Side-chain changes in a minibinder against a DUF3015 family protein

The target was a DUF3015 family protein from a Gammaproteobacteria bacterium.

Target sequence: MQTVIFAVFWLTSCAVIHPVSDSSEEVKQAQEVQVQDFITNNFSEMRSDMAVGNGKKLTGLAELLALKEEDKQRFYALTEADFNRLFVSPETTGEQLLINLRREMLMGNFSN

Starting minibinder sequence: EELSELDVEDLATRLKKIAQILIDRLEEDNGKSPTDKRLLKAAEEILKAVKNSGGDEKIIRIAEQRVRNLYFVIFPN

This is the structural model for those sequences.
Amino acid sequence: MQTVIFAVFWLTSCAVIHPVSDSSEEVKQAQEVQVQDFITNNFSEMRSDMAVGNGKKLTGLAELLALKEEDKQRFYALTEADFNRLFVSPETTGEQLLINLRREMLMGNFSN
Amino acid sequence: EELSELDVEDLATRLKKIAQILIDRLEEDNGKSPTDKRLLKAAEEILKAVKNSGGDEKIIRIAEQRVRNLYFVIFPN
């Protein structure tokens, strides 16, 4: 009799989903801070890399953004093709660059 | 002179290579040496040939954007 009750409780416990949404949000927030810091600390080289869609800081950015390998070449091409939408003026900041980049990536259907 | 699509793709590829060389050199100097000036002039001449090619409009627009990006980075004011 008690073994049946135990099995029912086990099945009920398995139905409780534990993707800890707080943990997931903390991971995304930490990623965004890391991405922002990387852009800010490497801004001049990042701009040059994005201007030609190639370079060490741009490939590092793709890794920090956790882009799938199949999306990386399209991402590099986007930064070159849409450069004037990323760097809208000579005064574009690293904070503005990340905002602009996230907008262009969303419009380009990147899944991250 | 009208160029074949294959020729315009070759020109666009050469422009891309020149742009990469200029960017790599800019990271090590200020982009104003006699060599850098010759490379930028070569990029401009290739762009002119690409624009006059009668080739794929997408290739022409990419080449134009590439040269605009170079100017933005080299002359940031």

All structures and binding changes described here came from computational prediction, and none was measured.

Carrying A to G at position 19, the first mutant was probably a stronger binder than the starting design, and it became the working design. In the binder's first helix, alanine and glycine alike only grazed target V52. Losing the methyl group may have let the helix settle differently, but the contacts did not explain the gain.

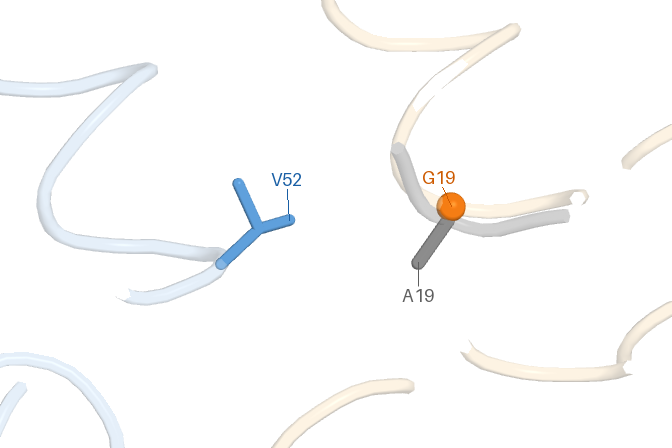
A to G at position 19 beside target V52, with the old side chain in gray, the new one in orange and target residues in blue. Each close-up shows one of several predicted models, with close polar atoms joined by dashes; a bond that most other predictions lack is treated as absent in the text.

Changing Q to H at position 65 appeared to make the binder far less potent, and the change was dropped. Q65, in the third helix, had rested against target A81; with histidine, the binder could not be placed reliably. A rigid ring may have fitted poorly where a flexible amide had lain.

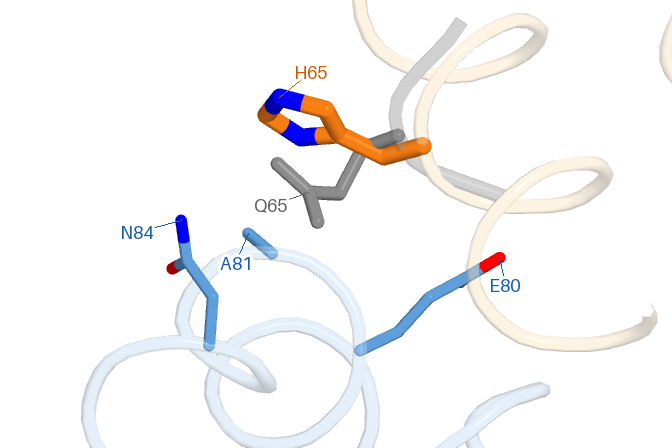
Q to H at position 65, with target E80, A81 and N84.

A change of P to V at position 76 weakened predicted affinity and was not kept. Near the end of the third helix, valine leaned on target P90, which proline had only brushed. Binder F72, however, lost its own contact with P90, so the new packing may have displaced a more useful interaction.

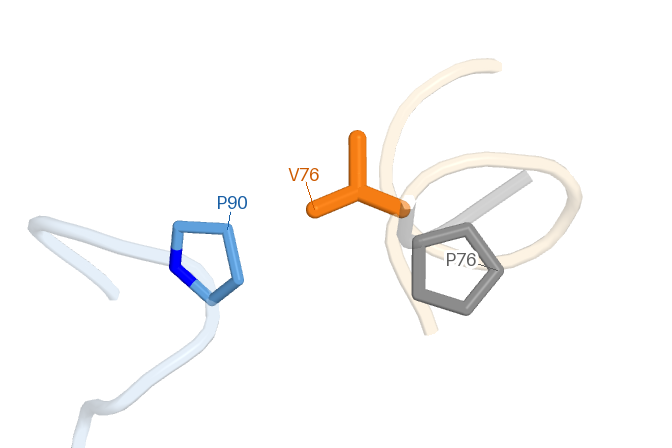
P to V at position 76, with target P90.

Predicted affinity following Q to Y at position 20 was lower, and glutamine was retained. From the first helix, Q20 had formed a hydrogen bond with target N54. Tyrosine lay against V52 and N54 without that bond, suggesting that added surface did not compensate for a well-placed polar group.

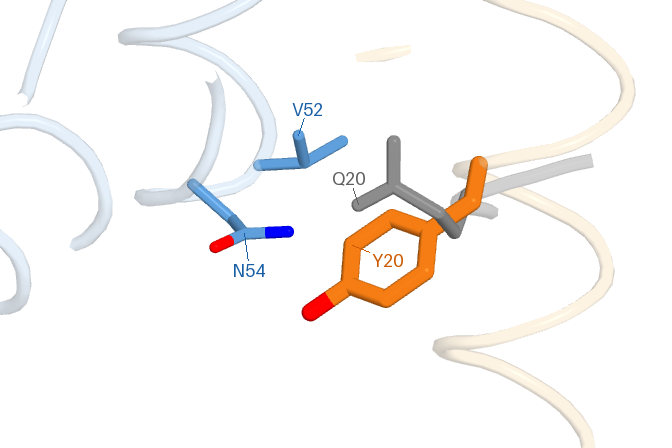
Q to Y at position 20, with target V52 and N54.

With D to V at position 36 and P to V at position 76 together, the mutant was probably a far stronger binder, and it became the working design. V76 now met target R47 as well as P90, and binder F75 also reached P90. Position 36, in the second helix, made no lasting target contact with either residue. Since V76 alone had been unfavorable, V36 presumably helped indirectly, perhaps by adjusting how the binder's helices sat, although it was never tested alone.

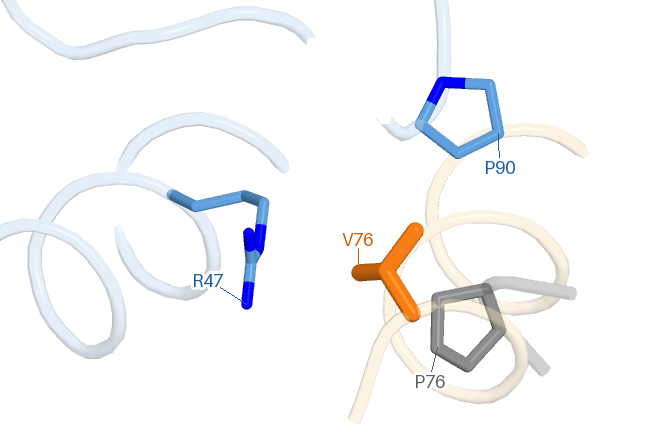
P to V at position 76 in the double mutant, with target R47 and P90.

Changing S to T at position 33 was predicted to render the binder far less potent, so serine stayed. Neither residue at this loop position engaged the target steadily, yet binder F75 came away from target P90. The branched threonine may have altered the loop and shifted the distant third helix, but the contacts showed no direct cause.

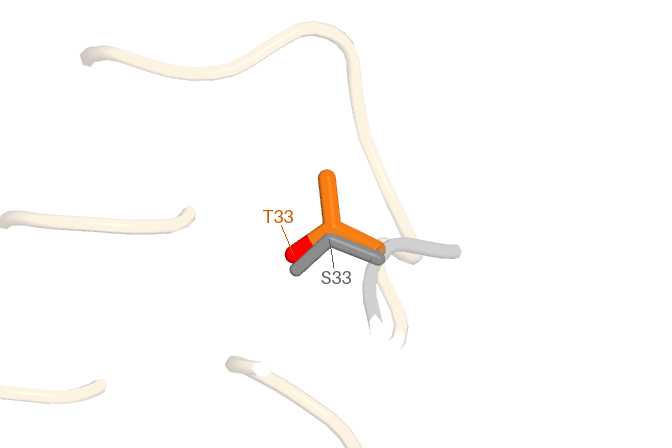
S to T at position 33, with no target residue near enough to be drawn.

A change of V to Q at position 76 sharply weakened modelled affinity and was discarded. Glutamine still reached target P90 but lost R47, and binder F75 no longer met P90. A compact nonpolar residue seemed to suit this spot better than a longer, polar one.

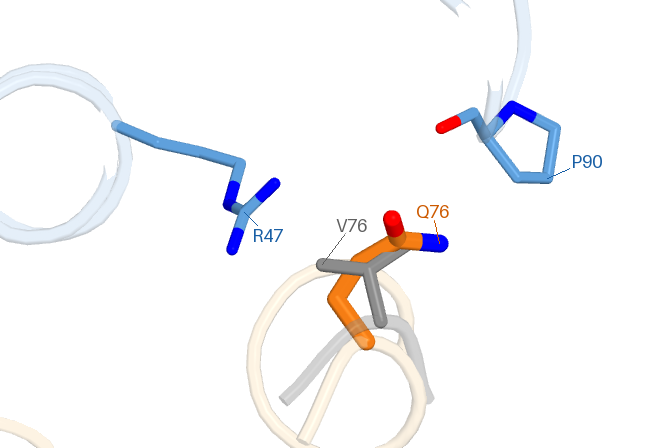
V to Q at position 76, with target R47 and P90.

Computed affinity following L to I at position 70 came out lower, and leucine was kept. L70, in the third helix, had a marginal contact with target V52 that isoleucine lacked. Binder K16 gained a salt bridge to target E80, but binder I23, E27 and V73 lost their packing against V52, E45 and S48, respectively. Branching closer to the backbone may have disturbed the alignment of the first and third helices.

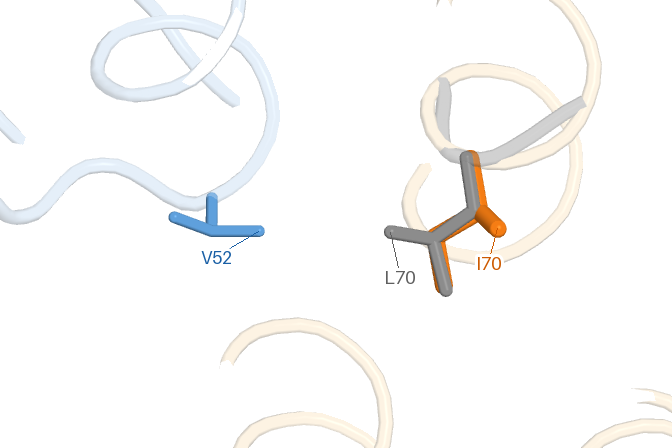
L to I at position 70, with target V52.

Carrying N to Q at position 69 and F to A at position 75, the mutant was probably a much weaker binder, and both changes were dropped. N69, in the third helix, had hydrogen-bonded to the backbone of target A51 and E80 while nestling against A51 and F83; F75 had covered P90. The mutant had no dependable binding arrangement. Either an overlong amide or the missing ring could have been responsible.

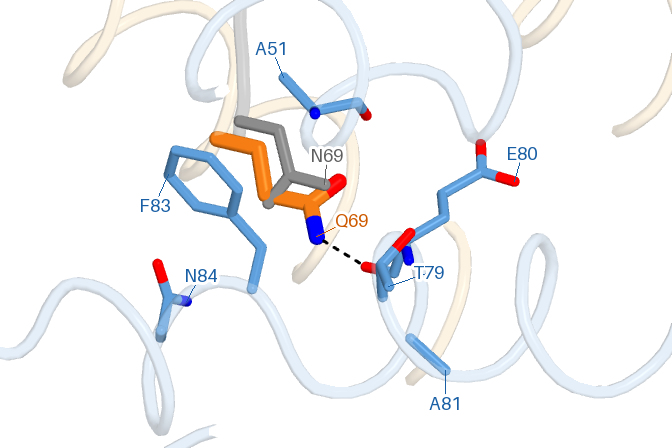
N to Q at position 69 in the double mutant, with target A51, T79, E80, A81, F83 and N84.

Changing V to A at position 73 appeared to make the binder far less potent, and valine remained. V73 had pressed against target S48 from the third helix, whereas alanine only skimmed A51, and binder E27 lost its packing with target E45. Alanine was probably too small to support this part of the interface.

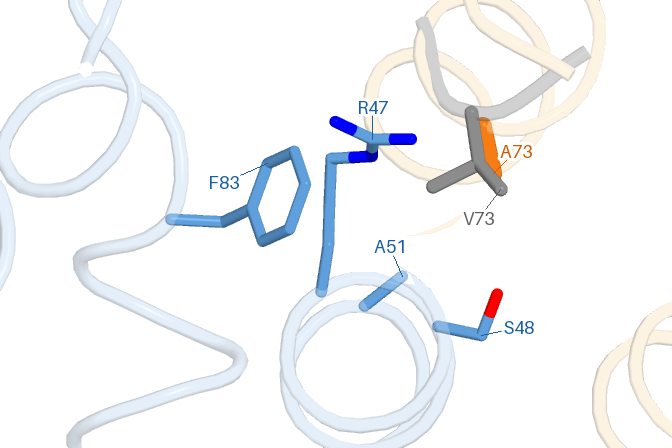
V to A at position 73, with target R47, S48, A51 and F83.

Pairing I to L at position 23 with F to L at position 72 greatly weakened predicted affinity, and neither change was kept. I23, in the first helix, had lain against target S48 and V52, and F72, in the third, against F83, F87, S89 and P90. The resulting complex was too uncertain to interpret. Removing an aromatic ring from that largely hydrophobic patch was a plausible cause, but the two effects could not be separated.

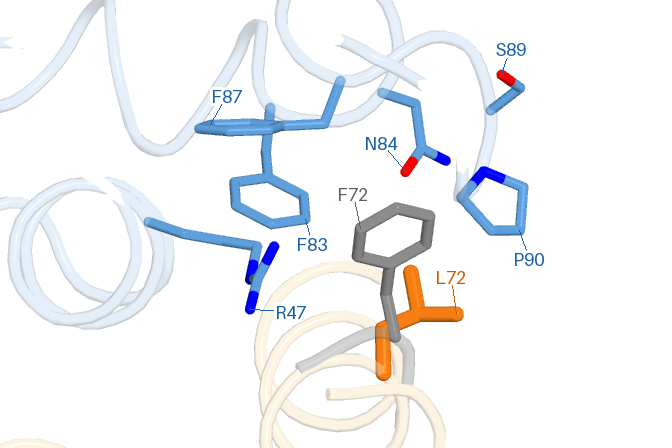
F to L at position 72 in the double mutant, with target R47, F83, N84, F87, S89 and P90.

Modelled affinity following V to F at position 76 was far lower, so valine stayed. Like glutamine, phenylalanine kept target P90 but lost R47, and binder F75 again left P90. Hydrophobic character alone was apparently insufficient, and the larger residue may have crowded its neighbor.

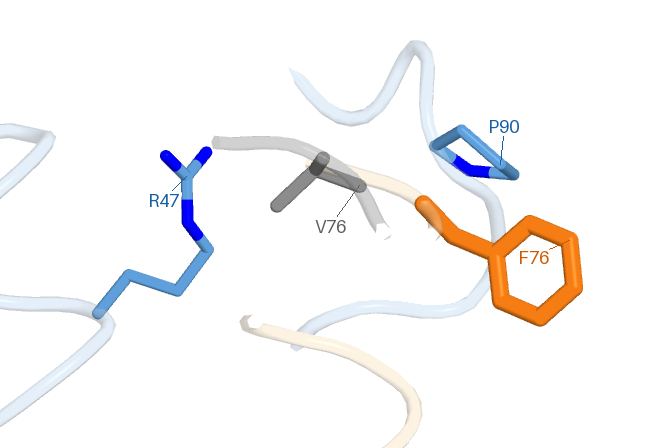
V to F at position 76, with target R47 and P90.

Carrying I to K at position 23, the mutant probably bound much more weakly and was set aside. Lysine preserved the contacts with target S48 and V52 and added a salt bridge to D49. At the other end of the interface, however, binder F75 lost P90 and V76 lost R47. Accommodating the long, charged side chain may have tilted the binder.

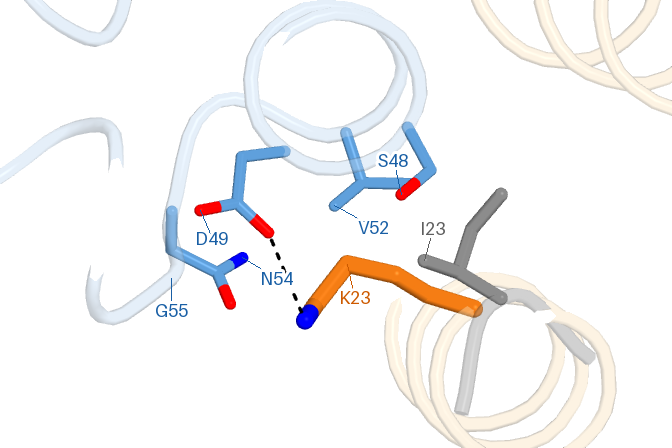
I to K at position 23, with target S48, D49, V52, N54 and G55.

Combining F to W at position 72 with V to A at position 73 was expected to leave the binder far less potent, and the pair was rejected. The contacts of F72 around target F83 and F87, and of V73 with S48, gave way to an uncertain placement of the whole binder. Tryptophan may have been too bulky, but alanine at 73 had already been very unfavorable alone.

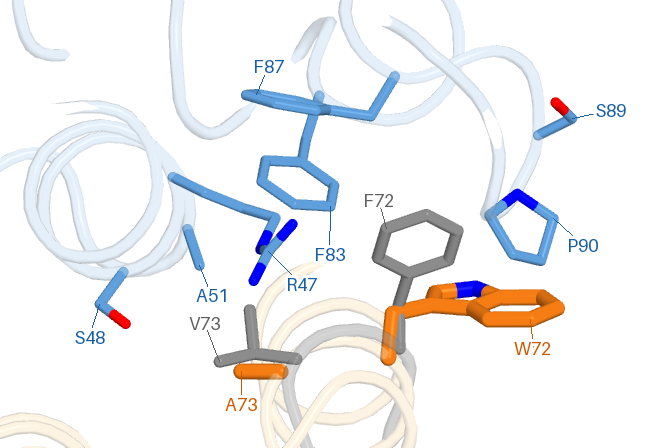
F to W at position 72 and V to A at position 73, overlaid on the earlier design's pose, with target R47, S48, A51, F83, F87, S89 and P90.

A change of I to V at position 23 improved predicted affinity, and this mutant became the working design. Valine kept target V52 but gave up S48, as did binder V73, while binder K16 gained a salt bridge to target E80. The shorter nonpolar side chain may have let the first helix sit more favorably. That salt bridge had also appeared with isoleucine at 70, so it did not guarantee a gain.

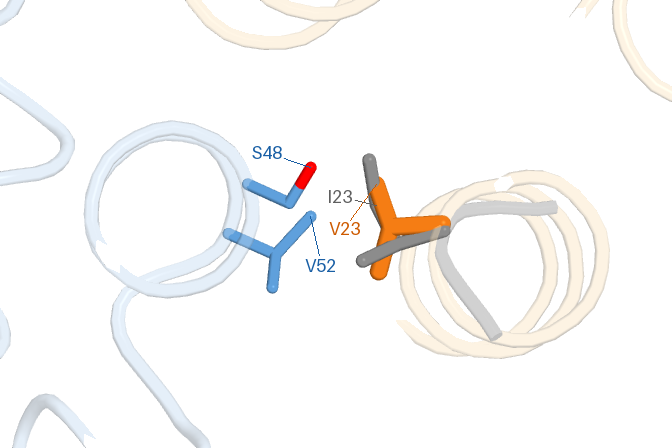
I to V at position 23, with target S48 and V52.

Computed affinity following E to K at position 28 was essentially unchanged, and glutamate was retained. Neither residue at this first-helix position held a contact with the target, which probably explained why reversing the charge mattered so little.

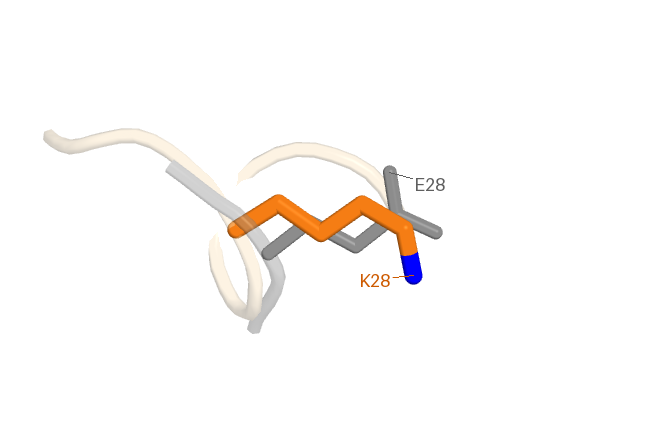
E to K at position 28, with no target residue near enough to be drawn.

With F to Y at position 75, the mutant was probably a far weaker binder, and it was not carried forward. Tyrosine lost the contact with target P90, as did binder F72. Binder V76 also left R47, and K16 lost a hydrogen bond to the backbone of target V52. The added hydroxyl may have been hard to accommodate, shifting the binder as a whole.

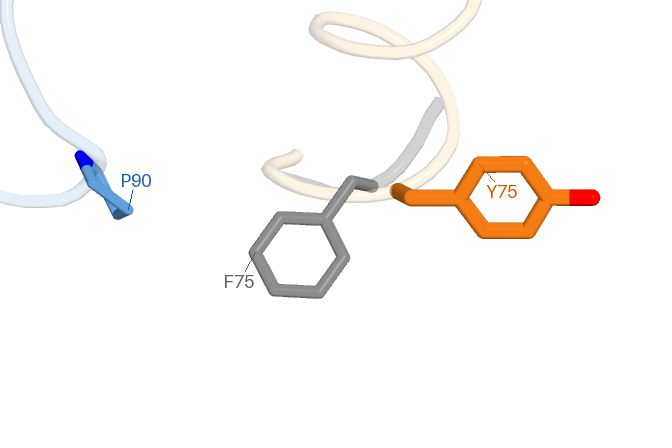
F to Y at position 75, with target P90.

Changing K to E at binder position 48 appeared to leave the binder about equally potent, and lysine stayed. This second-helix position had no persistent target contact with either charge, consistent with a site away from the interface.

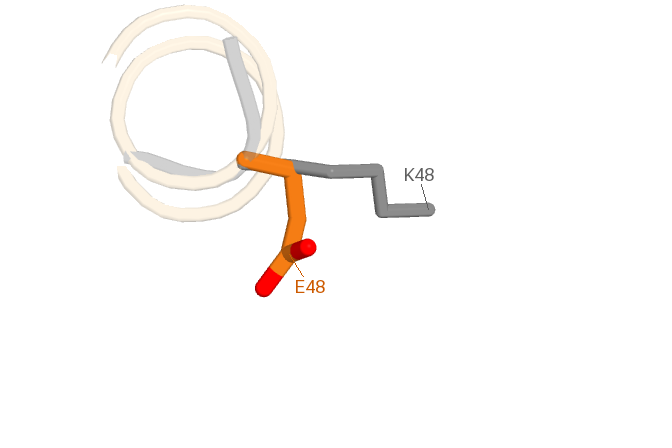
K to E at binder position 48, with no target residue near enough to be drawn.

A change of N to I at position 69 severely weakened predicted affinity and was discarded. Isoleucine could not supply the side-chain hydrogen bonds that asparagine had made to the backbone of target A51 and E80, and no reliable complex emerged. This single change suggested that the short amide helped to fix the binder in place.

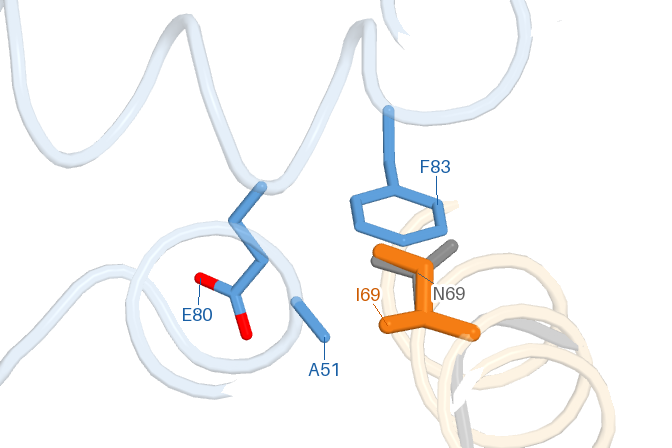
N to I at position 69, overlaid on the earlier design's pose, with target A51, E80 and F83.

The best design combined A to G at position 19, I to V at position 23, D to V at position 36 and P to V at position 76. Its interface was modelled with confidence, and it was predicted to bind far better than the starting design.

Final sequence: EELSELDVEDLATRLKKIGQILVDRLEEDNGKSPTVKRLLKAAEEILKAVKNSGGDEKIIRIAEQRVRNLYFVIFVN

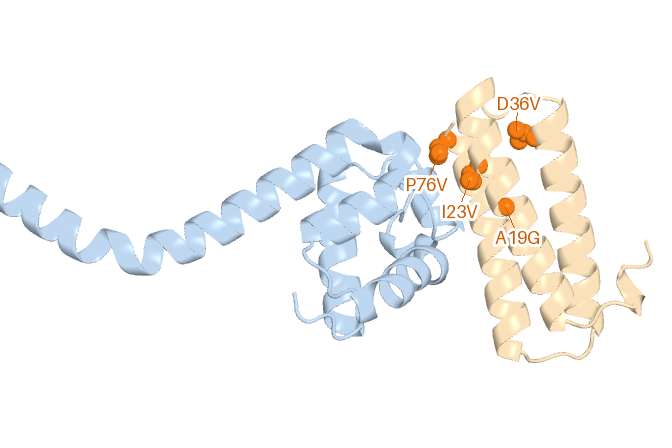
The final complex, with the target in pale blue, the binder in pale orange and the side chains that differ from the start as orange spheres.

Overall, the predictions favored a third helix with precisely sized side chains: asparagine at 69 for the backbone of target A51 and E80, glutamine at 65 against A81, and leucine at 70 and valine at 73 in support. The patch formed by target F83, F87, S89 and P90 was served by phenylalanine at 72, although alternatives there were tested only in pairs. Phenylalanine at 75 covered P90, and valine at 76 spanned R47 and P90, helping when accompanied by valine at 36.

On the first helix, the predictions favored glycine at 19 and valine at 23 near target V52, and glutamine at 20 to hydrogen-bond with N54. Binder K16 and R66 supplied positive partners for target E80, while charge reversals at binder positions 28 and 48 mattered little. The changes to avoid were larger residues at 20 or 76, lysine at 23, histidine at 65, loss of the amide at 69, alanine at 73, a hydroxyl on the ring at 75 and threonine at loop position 33. New salt bridges were not favored when they came at the expense of existing packing.